Reshaping a nanobody against a Methanosarcina zinc-binding protein

The target is a zinc-binding protein from Methanosarcina, or possibly one domain of it: MPESKSSSSDGTVLIFPCAGATNLGQLSTRLGIEMENRGLGTFKCTSGIGSQRSDFLIAAARCDKIIAIDGCDFNCSMKMLRRAGFEADRHIILTRELGMKLNRELNVPDTLLSESIEKLADKL

The starting design is a 114-residue nanobody: QVQLVETGGGLVQPGGSLRLSCTASGFSIKTYVLTWYRQAPGKQRELVAVISKDSKKINYTDSVRGRFTISRDNTKNMVYLQMNSLKPEDTAVYYCNVGELDSWGQGTQVTVSS

Predicted starting complex, target first:
Amino acid sequence: MPESKSSSSDGTVLIFPCAGATNLGQLSTRLGIEMENRGLGTFKCTSGIGSQRSDFLIAAARCDKIIAIDGCDFNCSMKMLRRAGFEADRHIILTRELGMKLNRELNVPDTLLSESIEKLADKL
Amino acid sequence: QVQLVETGGGLVQPGGSLRLSCTASGFSIKTYVLTWYRQAPGKQRELVAVISKDSKKINYTDSVRGRFTISRDNTKNMVYLQMNSLKPEDTAVYYCNVGELDSWGQGTQVTVSS
């Protein structure tokens, strides 16, 4: 039987990436997926917050920790959360955390993903 | 037995105010998210407001933002909805809800009529 994540008595961690149309916007989505695959939280559709879907708003209010991942300082994920009345407990800005510049390379290399999750692990 | 009871509804003129209360029994609300929903005649039930267990995360549907205030008192096991600047469009049955328990009250009628 696989171990249940709910048995840790820690609450639910929700991850809201910006999913922007840049290398780091796409990386934010890839990181959210990889964090879920590693049991570090649940990847959530940030546009569901922006569109005010009831189930997403209730989930965000219920969870114990909100992680927002923005590709850059425009902060789309954080802005959507704040407009809905939520602050993130952890806000990751990939240009700052990784020291990288934005470009339009939308296909994130697996090596960049692997390096990024390792660099960010202590900040999660 | 888990039970939610809404009170405070009534008839009010446009621009008026009402304060709804929801009393929970059979469980403590302090570990749960609390919500208010409303259902107007012929309409689907819609979310009005949500409040997290520590009151730090609060959301309102756009049509009531700035006019309604949700709050909770965990020691009295109650949740509240202060409704100001009421409009005829706010006419509905209002329900408090704990979604984690799929628990609903019977509702309280709010009627805003000139």
């Amino acid at each position: 039987m696989p171990e249940s994540k709910s048995s840790s008595s820690d609450g639910t961690v929700l991850i809201f990436p910006c999913a922007g149309a840049t290398n780091l916007g796409q990386l934010s989505t890839r990181l959210g997926i990889e964090m879920e695959n590693r049991g570090l939280g649940t990847f959530k559709c940030t546009s569901g917050i922006g569109s005010q879907r009831s189930d997403f708003l209730i989930a965000a209010a219920r969870c114990d920790k909100i992680i927002a991942i923005d590709g850059c300082d425009f902060n789309c994920s954080m802005k959507m959360l704040r407009r809905a009345g939520f602050e993130a407990d952890r806000h990751i800005i990939l240009t700052r955390e990784l020291g990288m510049k934005l470009n339009r390379e939308l296909n994130v290399p697996d090596t960049l993903l692997s390096e990024s999750i390792e660099k960010l692990a202590d900040k999660l | 037995q888990v039970q939610l009871v809404e009170t405070g509804g009534g008839l009010v003129q446009p621009g008026g105010s009402l304060r709804l209360s929801c009393t929970a029994s059979g469980f403590s609300i302090k570990t749960y998210v609390l919500t208010w929903y409303r259902q107007a005649p012929g309409k689907q039930r819609e979310l009005v407001a949500v409040i997290s267990k520590d009151s730090k995360k609060i959301n309102y549907t756009d049509s009531v933002r700035g006019r309604f205030t949700i709050s909770r008192d965990n020691t009295k096991n109650m949740v509240y909805l202060q409704m100001n600047s009421l409009k005829p469009e706010d006419t509905a049955v209002y329900y408090c809800n704990v979604g984690e328990l799929d628990s609903w009250g019977q509702g309280t009628q709010v009627t805003v009529s000139s």

Residues are numbered sequentially along each chain, without antibody numbering. All structures and binding effects described here come from computation rather than measurement.

The nanobody sits against a target helix. Its Leu47, Thr35 and Ser52 rest on the target's Ser54, Ile58 and Ala61, respectively, while its Val33 covers Ala61 and Arg62. In CDR2, Lys57 hydrogen-bonds to the target backbone at Ala60 and Cys63, and Asn59 does so at Ala84. In CDR3, Glu100 forms a salt bridge with target Arg62.

Each step alters the baseline, the best design so far. Substitutions always refer to the binder.

Step 1. Lys53→Leu, Ile58→Phe and Asn59→Asp, all in CDR2, bring a loss in predicted affinity. Lys53 had no stable contact and Ile58 only grazed the target, but Asn59 touched target Leu57, Ala84 and Phe86. Aspartate cannot donate a hydrogen bond as asparagine can, which may matter. With three changes and no reliable model of the complex, the cause stays open.

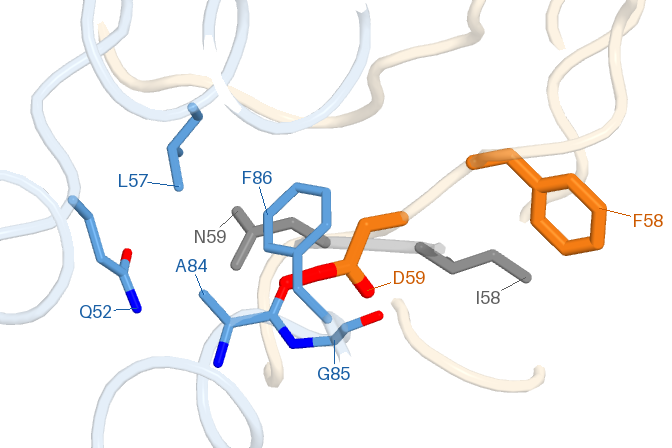
Asn59→Asp and Ile58→Phe near target Leu57, Ala84 and Phe86, with old side chains gray, new ones orange and target residues blue. The close-ups each come from a single predicted structure, whose polar contacts are dashed; the description keeps to bonds found in a majority of the models.

Step 2. In the Gly99→Glu variant, predicted recognition of the target is far better. This CDR3 glycine only brushed target Arg62, whereas glutamate lies against target Ile58. Binder Asn59 loses its contact with Phe86. The added packing and a negative charge near Arg62 may both help. This variant becomes the baseline.

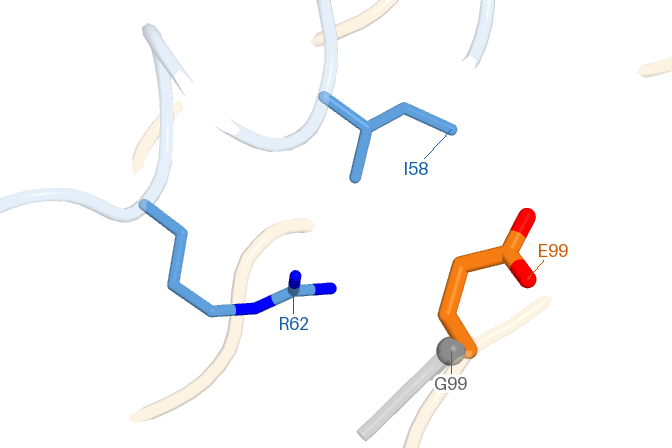
Gly99→Glu beside target Ile58 and Arg62.

Step 3. The Val50→Leu form is predicted to grip the target more tightly. Valine at this CDR2 position reached only target Ile58, while the longer leucine also reaches target Leu57. It probably covers this hydrophobic patch more fully, and the substitution is carried forward.

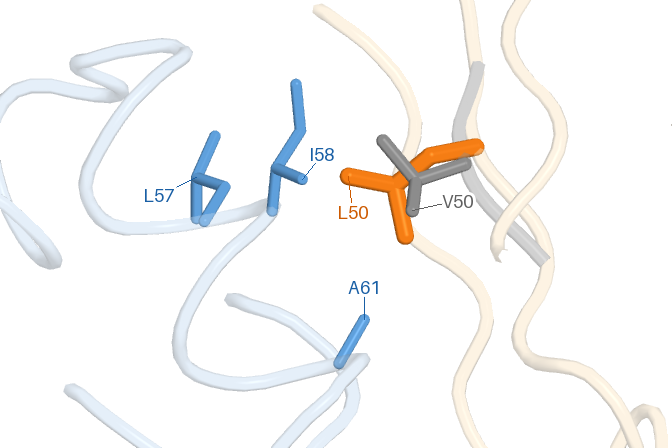
Val50→Leu with target Leu57, Ile58 and Ala61.

Step 4. Next to the baseline, the variant with Val33→Lys, Lys57→Thr and Glu100→Asp is expected to bind far worse. No dependable binding mode emerges. Position 33 puts a positive charge where valine met target Arg62, threonine is probably too short for Lys57's backbone bonds, and the acid paired with Arg62 is shortened. Their effects cannot be separated.

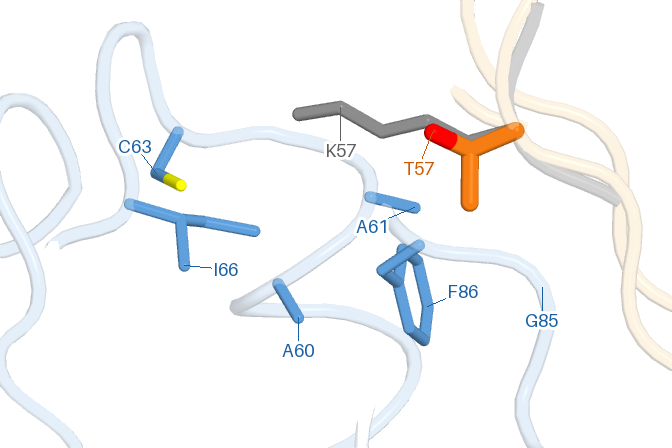
Lys57→Thr laid onto the earlier design's pose, near target Ala60, Cys63 and Phe86.

Step 5. Leu34→Met, Lys57→Arg and Glu100→Asp together yield a gain in predicted affinity. Arg57 keeps lysine's backbone bonds and its packing on target Ala61 and Phe86, adding contact with Ile66 and a salt bridge to Asp89. Asp100 leaves target Arg62, instead bonding to the backbone of Lys5 and touching Ile58. Binder Glu99 gains a hydrogen bond to target Ser4. Position 34, in CDR1, has no lasting contact either way. The credit belongs to the group, and all three enter the baseline.

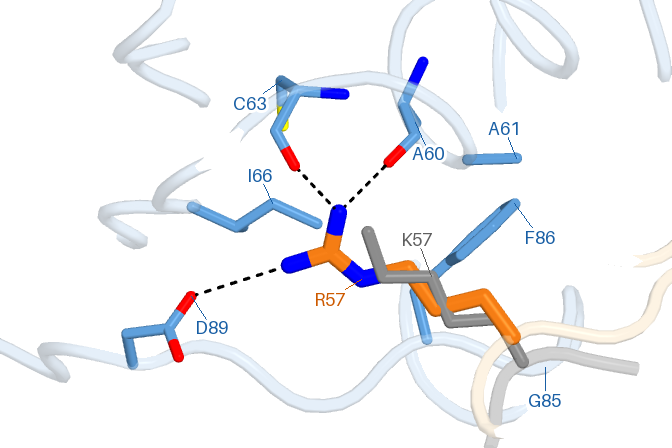
Lys57→Arg among target Ala60, Cys63, Ile66, Phe86 and Asp89.

Step 6. With Glu99→Gly, modelled recognition is essentially intact. By now the glutamate bonds to target Ser4, packs against Ile58 and Arg62, and forms a salt bridge with Arg62. Glycine scarcely touches the latter two. The contacts do not explain why losing so much costs so little, given step 2, though the intervening substitutions may compensate. The baseline keeps Glu99.

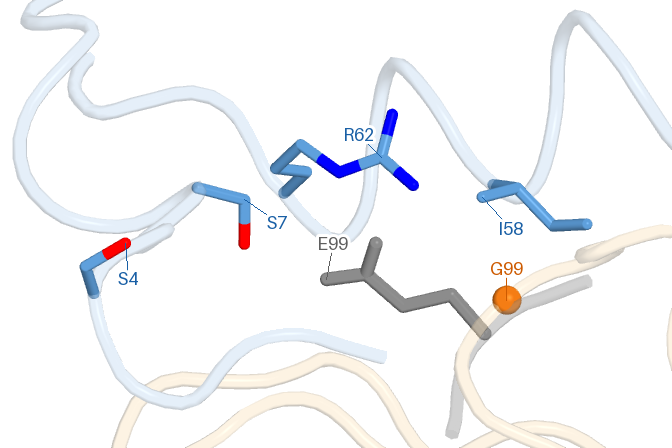
Glu99→Gly near target Ser4, Ile58 and Arg62.

Step 7. The Arg57→Trp form has a weaker predicted grip. Tryptophan lies against target Phe86 and Glu87 but gives up the backbone bonds to Ala60 and Cys63 and the salt bridge to Asp89. A large ring apparently cannot replace those polar links.

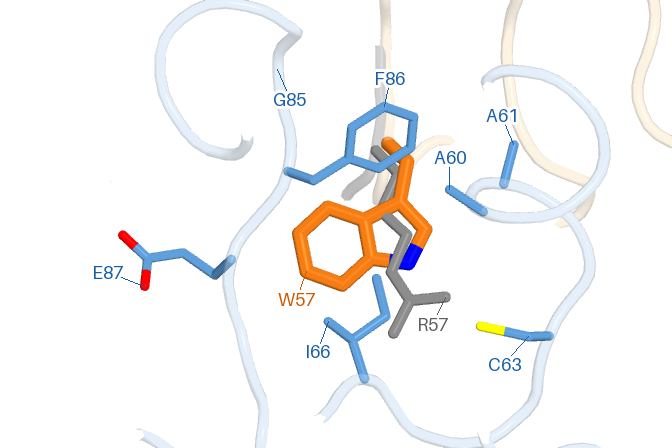
Arg57→Trp with target Ala60, Cys63, Phe86 and Glu87.

Step 8. The Asn59→His variant is predicted to bind about as well as the baseline. Histidine preserves the hydrogen bond to the backbone of target Ala84 and the packing on Leu57. Bonds from binder positions 59 and 60 to target Gln52 disappear, but binder Asp62 picks up Gln52 and forms a salt bridge with Arg83. The exchange seems to balance, and Asn59 stays.

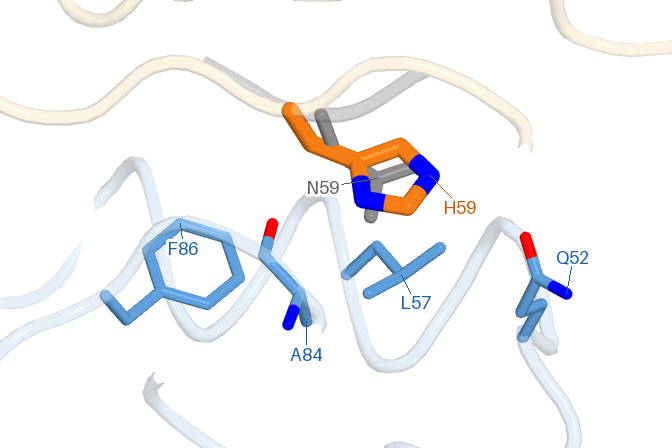
Asn59→His beside target Gln52, Leu57 and Ala84.

Step 9. Arg57→Phe lowers predicted affinity. Of arginine's partners on the target, only Phe86 remains. Phenylalanine has neither a charge for Asp89 nor a hydrogen-bond donor for the backbone, which likely explains the loss.

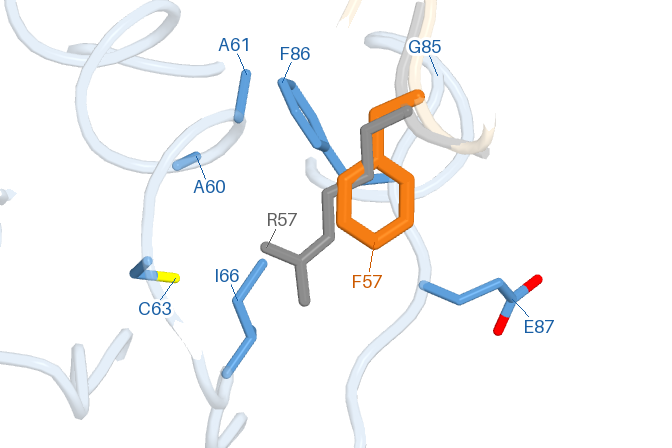
Arg57→Phe near target Ala60, Cys63 and Phe86.

Step 10. In the Arg57→Ile variant, computed recognition is poorer. Isoleucine still meets target Ala61 and Phe86, but the polar bonds are gone, and binder Ser52 loses its contact with Ala61. Hydrophobic packing alone again looks insufficient here.

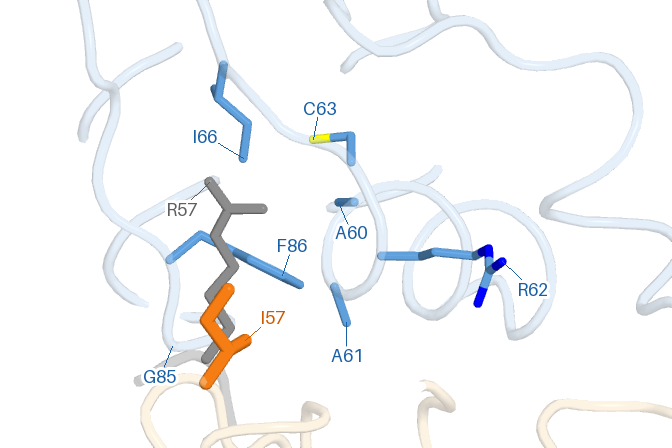
Arg57→Ile with target Ala61, Cys63 and Phe86.

Step 11. The form combining Arg57→Trp, Ile58→Leu and Glu99→His is predicted to hold the target much less tightly. Trp57 again lacks arginine's polar bonds, and Leu58, like isoleucine, only skims target Ala84 and Gly85. His99 hydrogen-bonds to target Arg62, but glutamate's salt bridge and Ser4 bond are lost. Binder Asp100 pairs with Arg62 and leaves target Ile58. The drop exceeds that of Trp57 alone, suggesting that one or both companions add to it.

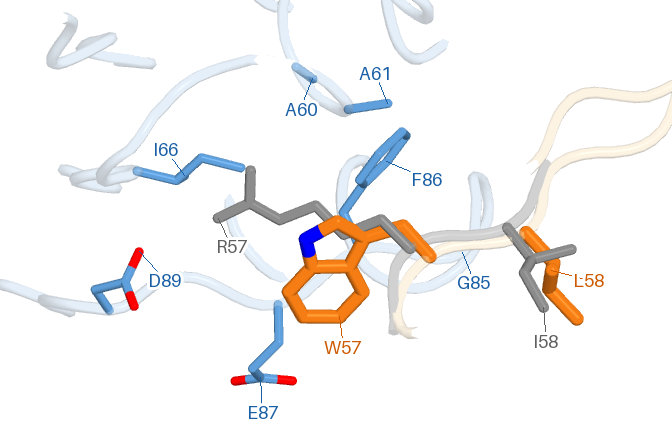
Arg57→Trp and Ile58→Leu near target Gly85, Phe86, Glu87 and Asp89.

Step 12. Against the baseline, Leu50→Thr is expected to bind far worse. Leucine covered target Leu57 and Ile58, while the smaller, polar threonine hardly reaches Ile58 and Ala61. Binder Asn59 also loses its bond to Gln52, although binder Asp62 gains a salt bridge with Arg83. Together with step 3, this suggests the patch needs a sizeable hydrophobic side chain.

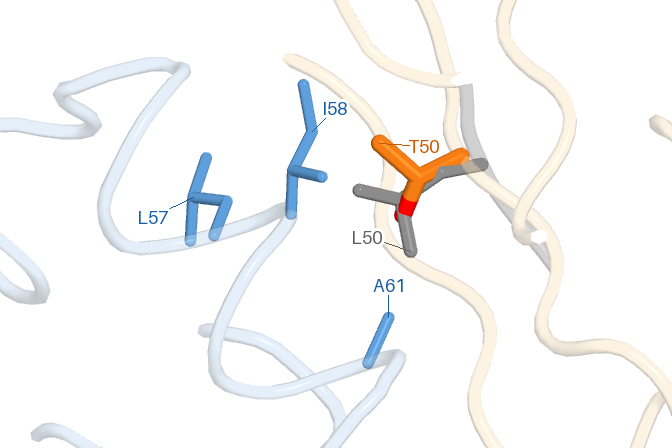
Leu50→Thr facing target Leu57, Ile58 and Ala61.

Step 13. Leu101→Ile leaves predicted affinity about level. This CDR3 leucine rests on Pro2 and Glu3 at the target's N-terminus, while isoleucine makes no persistent contact. That packing seems to contribute little, perhaps because chain ends tend to be mobile. Leu101 is retained.

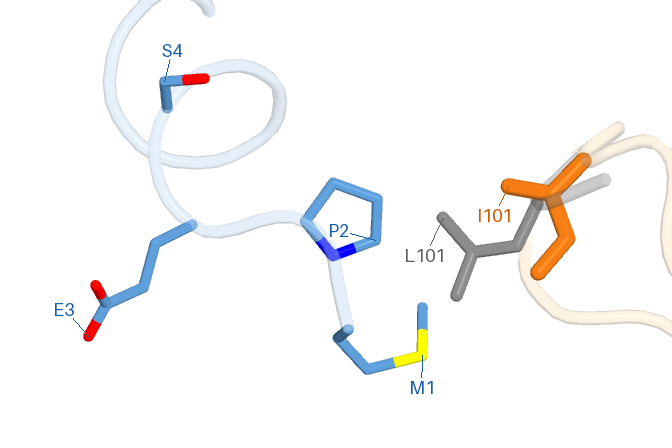
Leu101→Ile beside target Met1, Pro2, Glu3 and Ser4.

Step 14. With Arg57→Ile, Glu99→Leu and Asp100→Ser, predicted recognition is far poorer. The complex cannot be modelled with confidence, so the new contacts are unknown. The substitutions remove three charged side chains that bonded to the target, including the partners of Asp89 and Arg62. Ile57 was unfavorable alone, and losing both CDR3 acids may compound that.

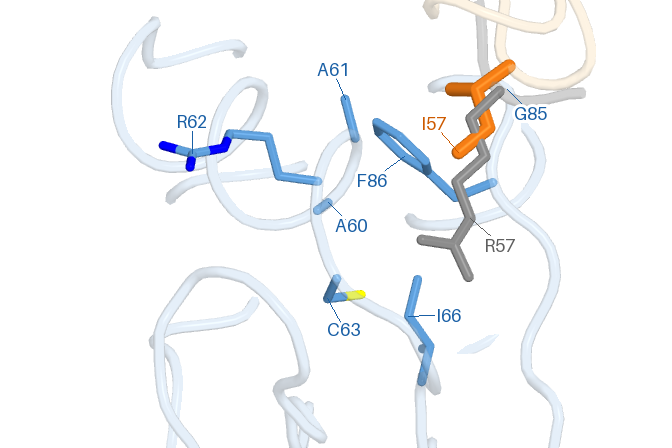
Arg57→Ile near target Ala60, Cys63 and Phe86.

Step 15. The Asn59→Gln form has a much weaker modelled grip. Glutamine still touches target Leu57 but bonds to neither Gln52 nor the Ala84 backbone. Elsewhere, binder Tyr60, Glu99 and Leu101 lose their links to Gln52, Ser4 and Pro2, respectively. One extra methylene probably misplaces the amide. Histidine kept the Ala84 bond at no clear cost, which points to that bond as the important one.

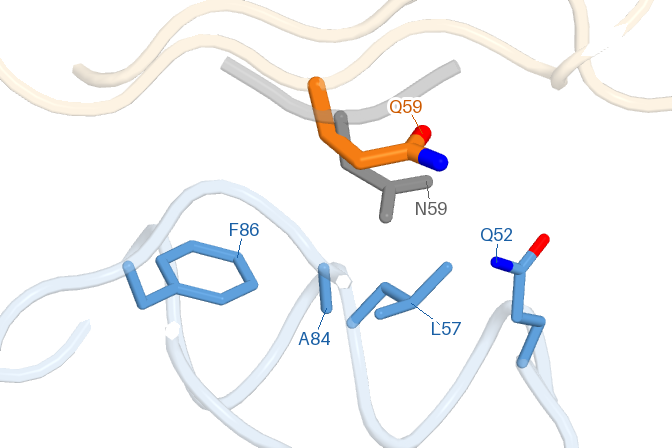
Asn59→Gln with target Gln52, Leu57 and Ala84.

Step 16. Compared with the baseline, the Arg57→Leu variant is predicted to bind far worse. Leucine touches only target Phe86, and binder Ser52 slips off Ala61. The missing polar bonds fit the other results at this position, though the contacts do not explain why leucine fares worse than phenylalanine.

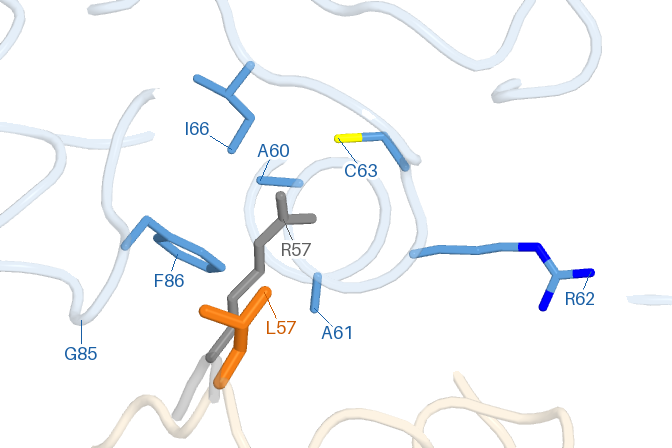
Arg57→Leu near target Ala60, Cys63 and Phe86.

The best design is the one from step 5, carrying Leu34→Met, Val50→Leu, Lys57→Arg, Gly99→Glu and Glu100→Asp. It is predicted to bind far better than the start, and its interface is modelled with confidence.

Its sequence is: QVQLVETGGGLVQPGGSLRLSCTASGFSIKTYVMTWYRQAPGKQRELVALISKDSKRINYTDSVRGRFTISRDNTKNMVYLQMNSLKPEDTAVYYCNVEDLDSWGQGTQVTVSS

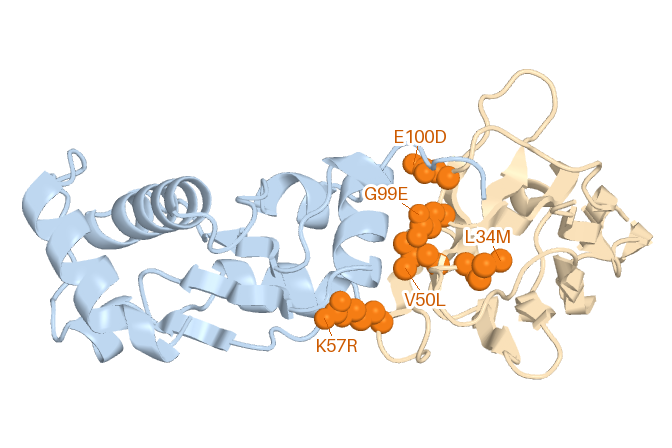
The whole final complex, with the target pale blue, the binder pale orange and side chains that differ from the start as orange spheres.

So what does this target want? The predictions favor an interface carried by three CDR2 positions. Binder position 50 needs a hydrophobic side chain, such as leucine, long enough to cover target Leu57 and Ile58. Position 57 does best with a long, positively charged donor, with arginine reaching both the Ala60 and Cys63 backbone and Asp89. Position 59 needs a side chain that can bond to the Ala84 backbone, as asparagine and histidine do.

In CDR3, the best design places acids at 99 and 100, near target Arg62 and the N-terminal segment. Glu99 brings a large predicted gain early but seems dispensable later, and position 101 tolerates isoleucine. The predictions argue against aromatic or aliphatic residues at 57, threonine at 50, glutamine at 59, and removing the charges at 57, 99 and 100 together.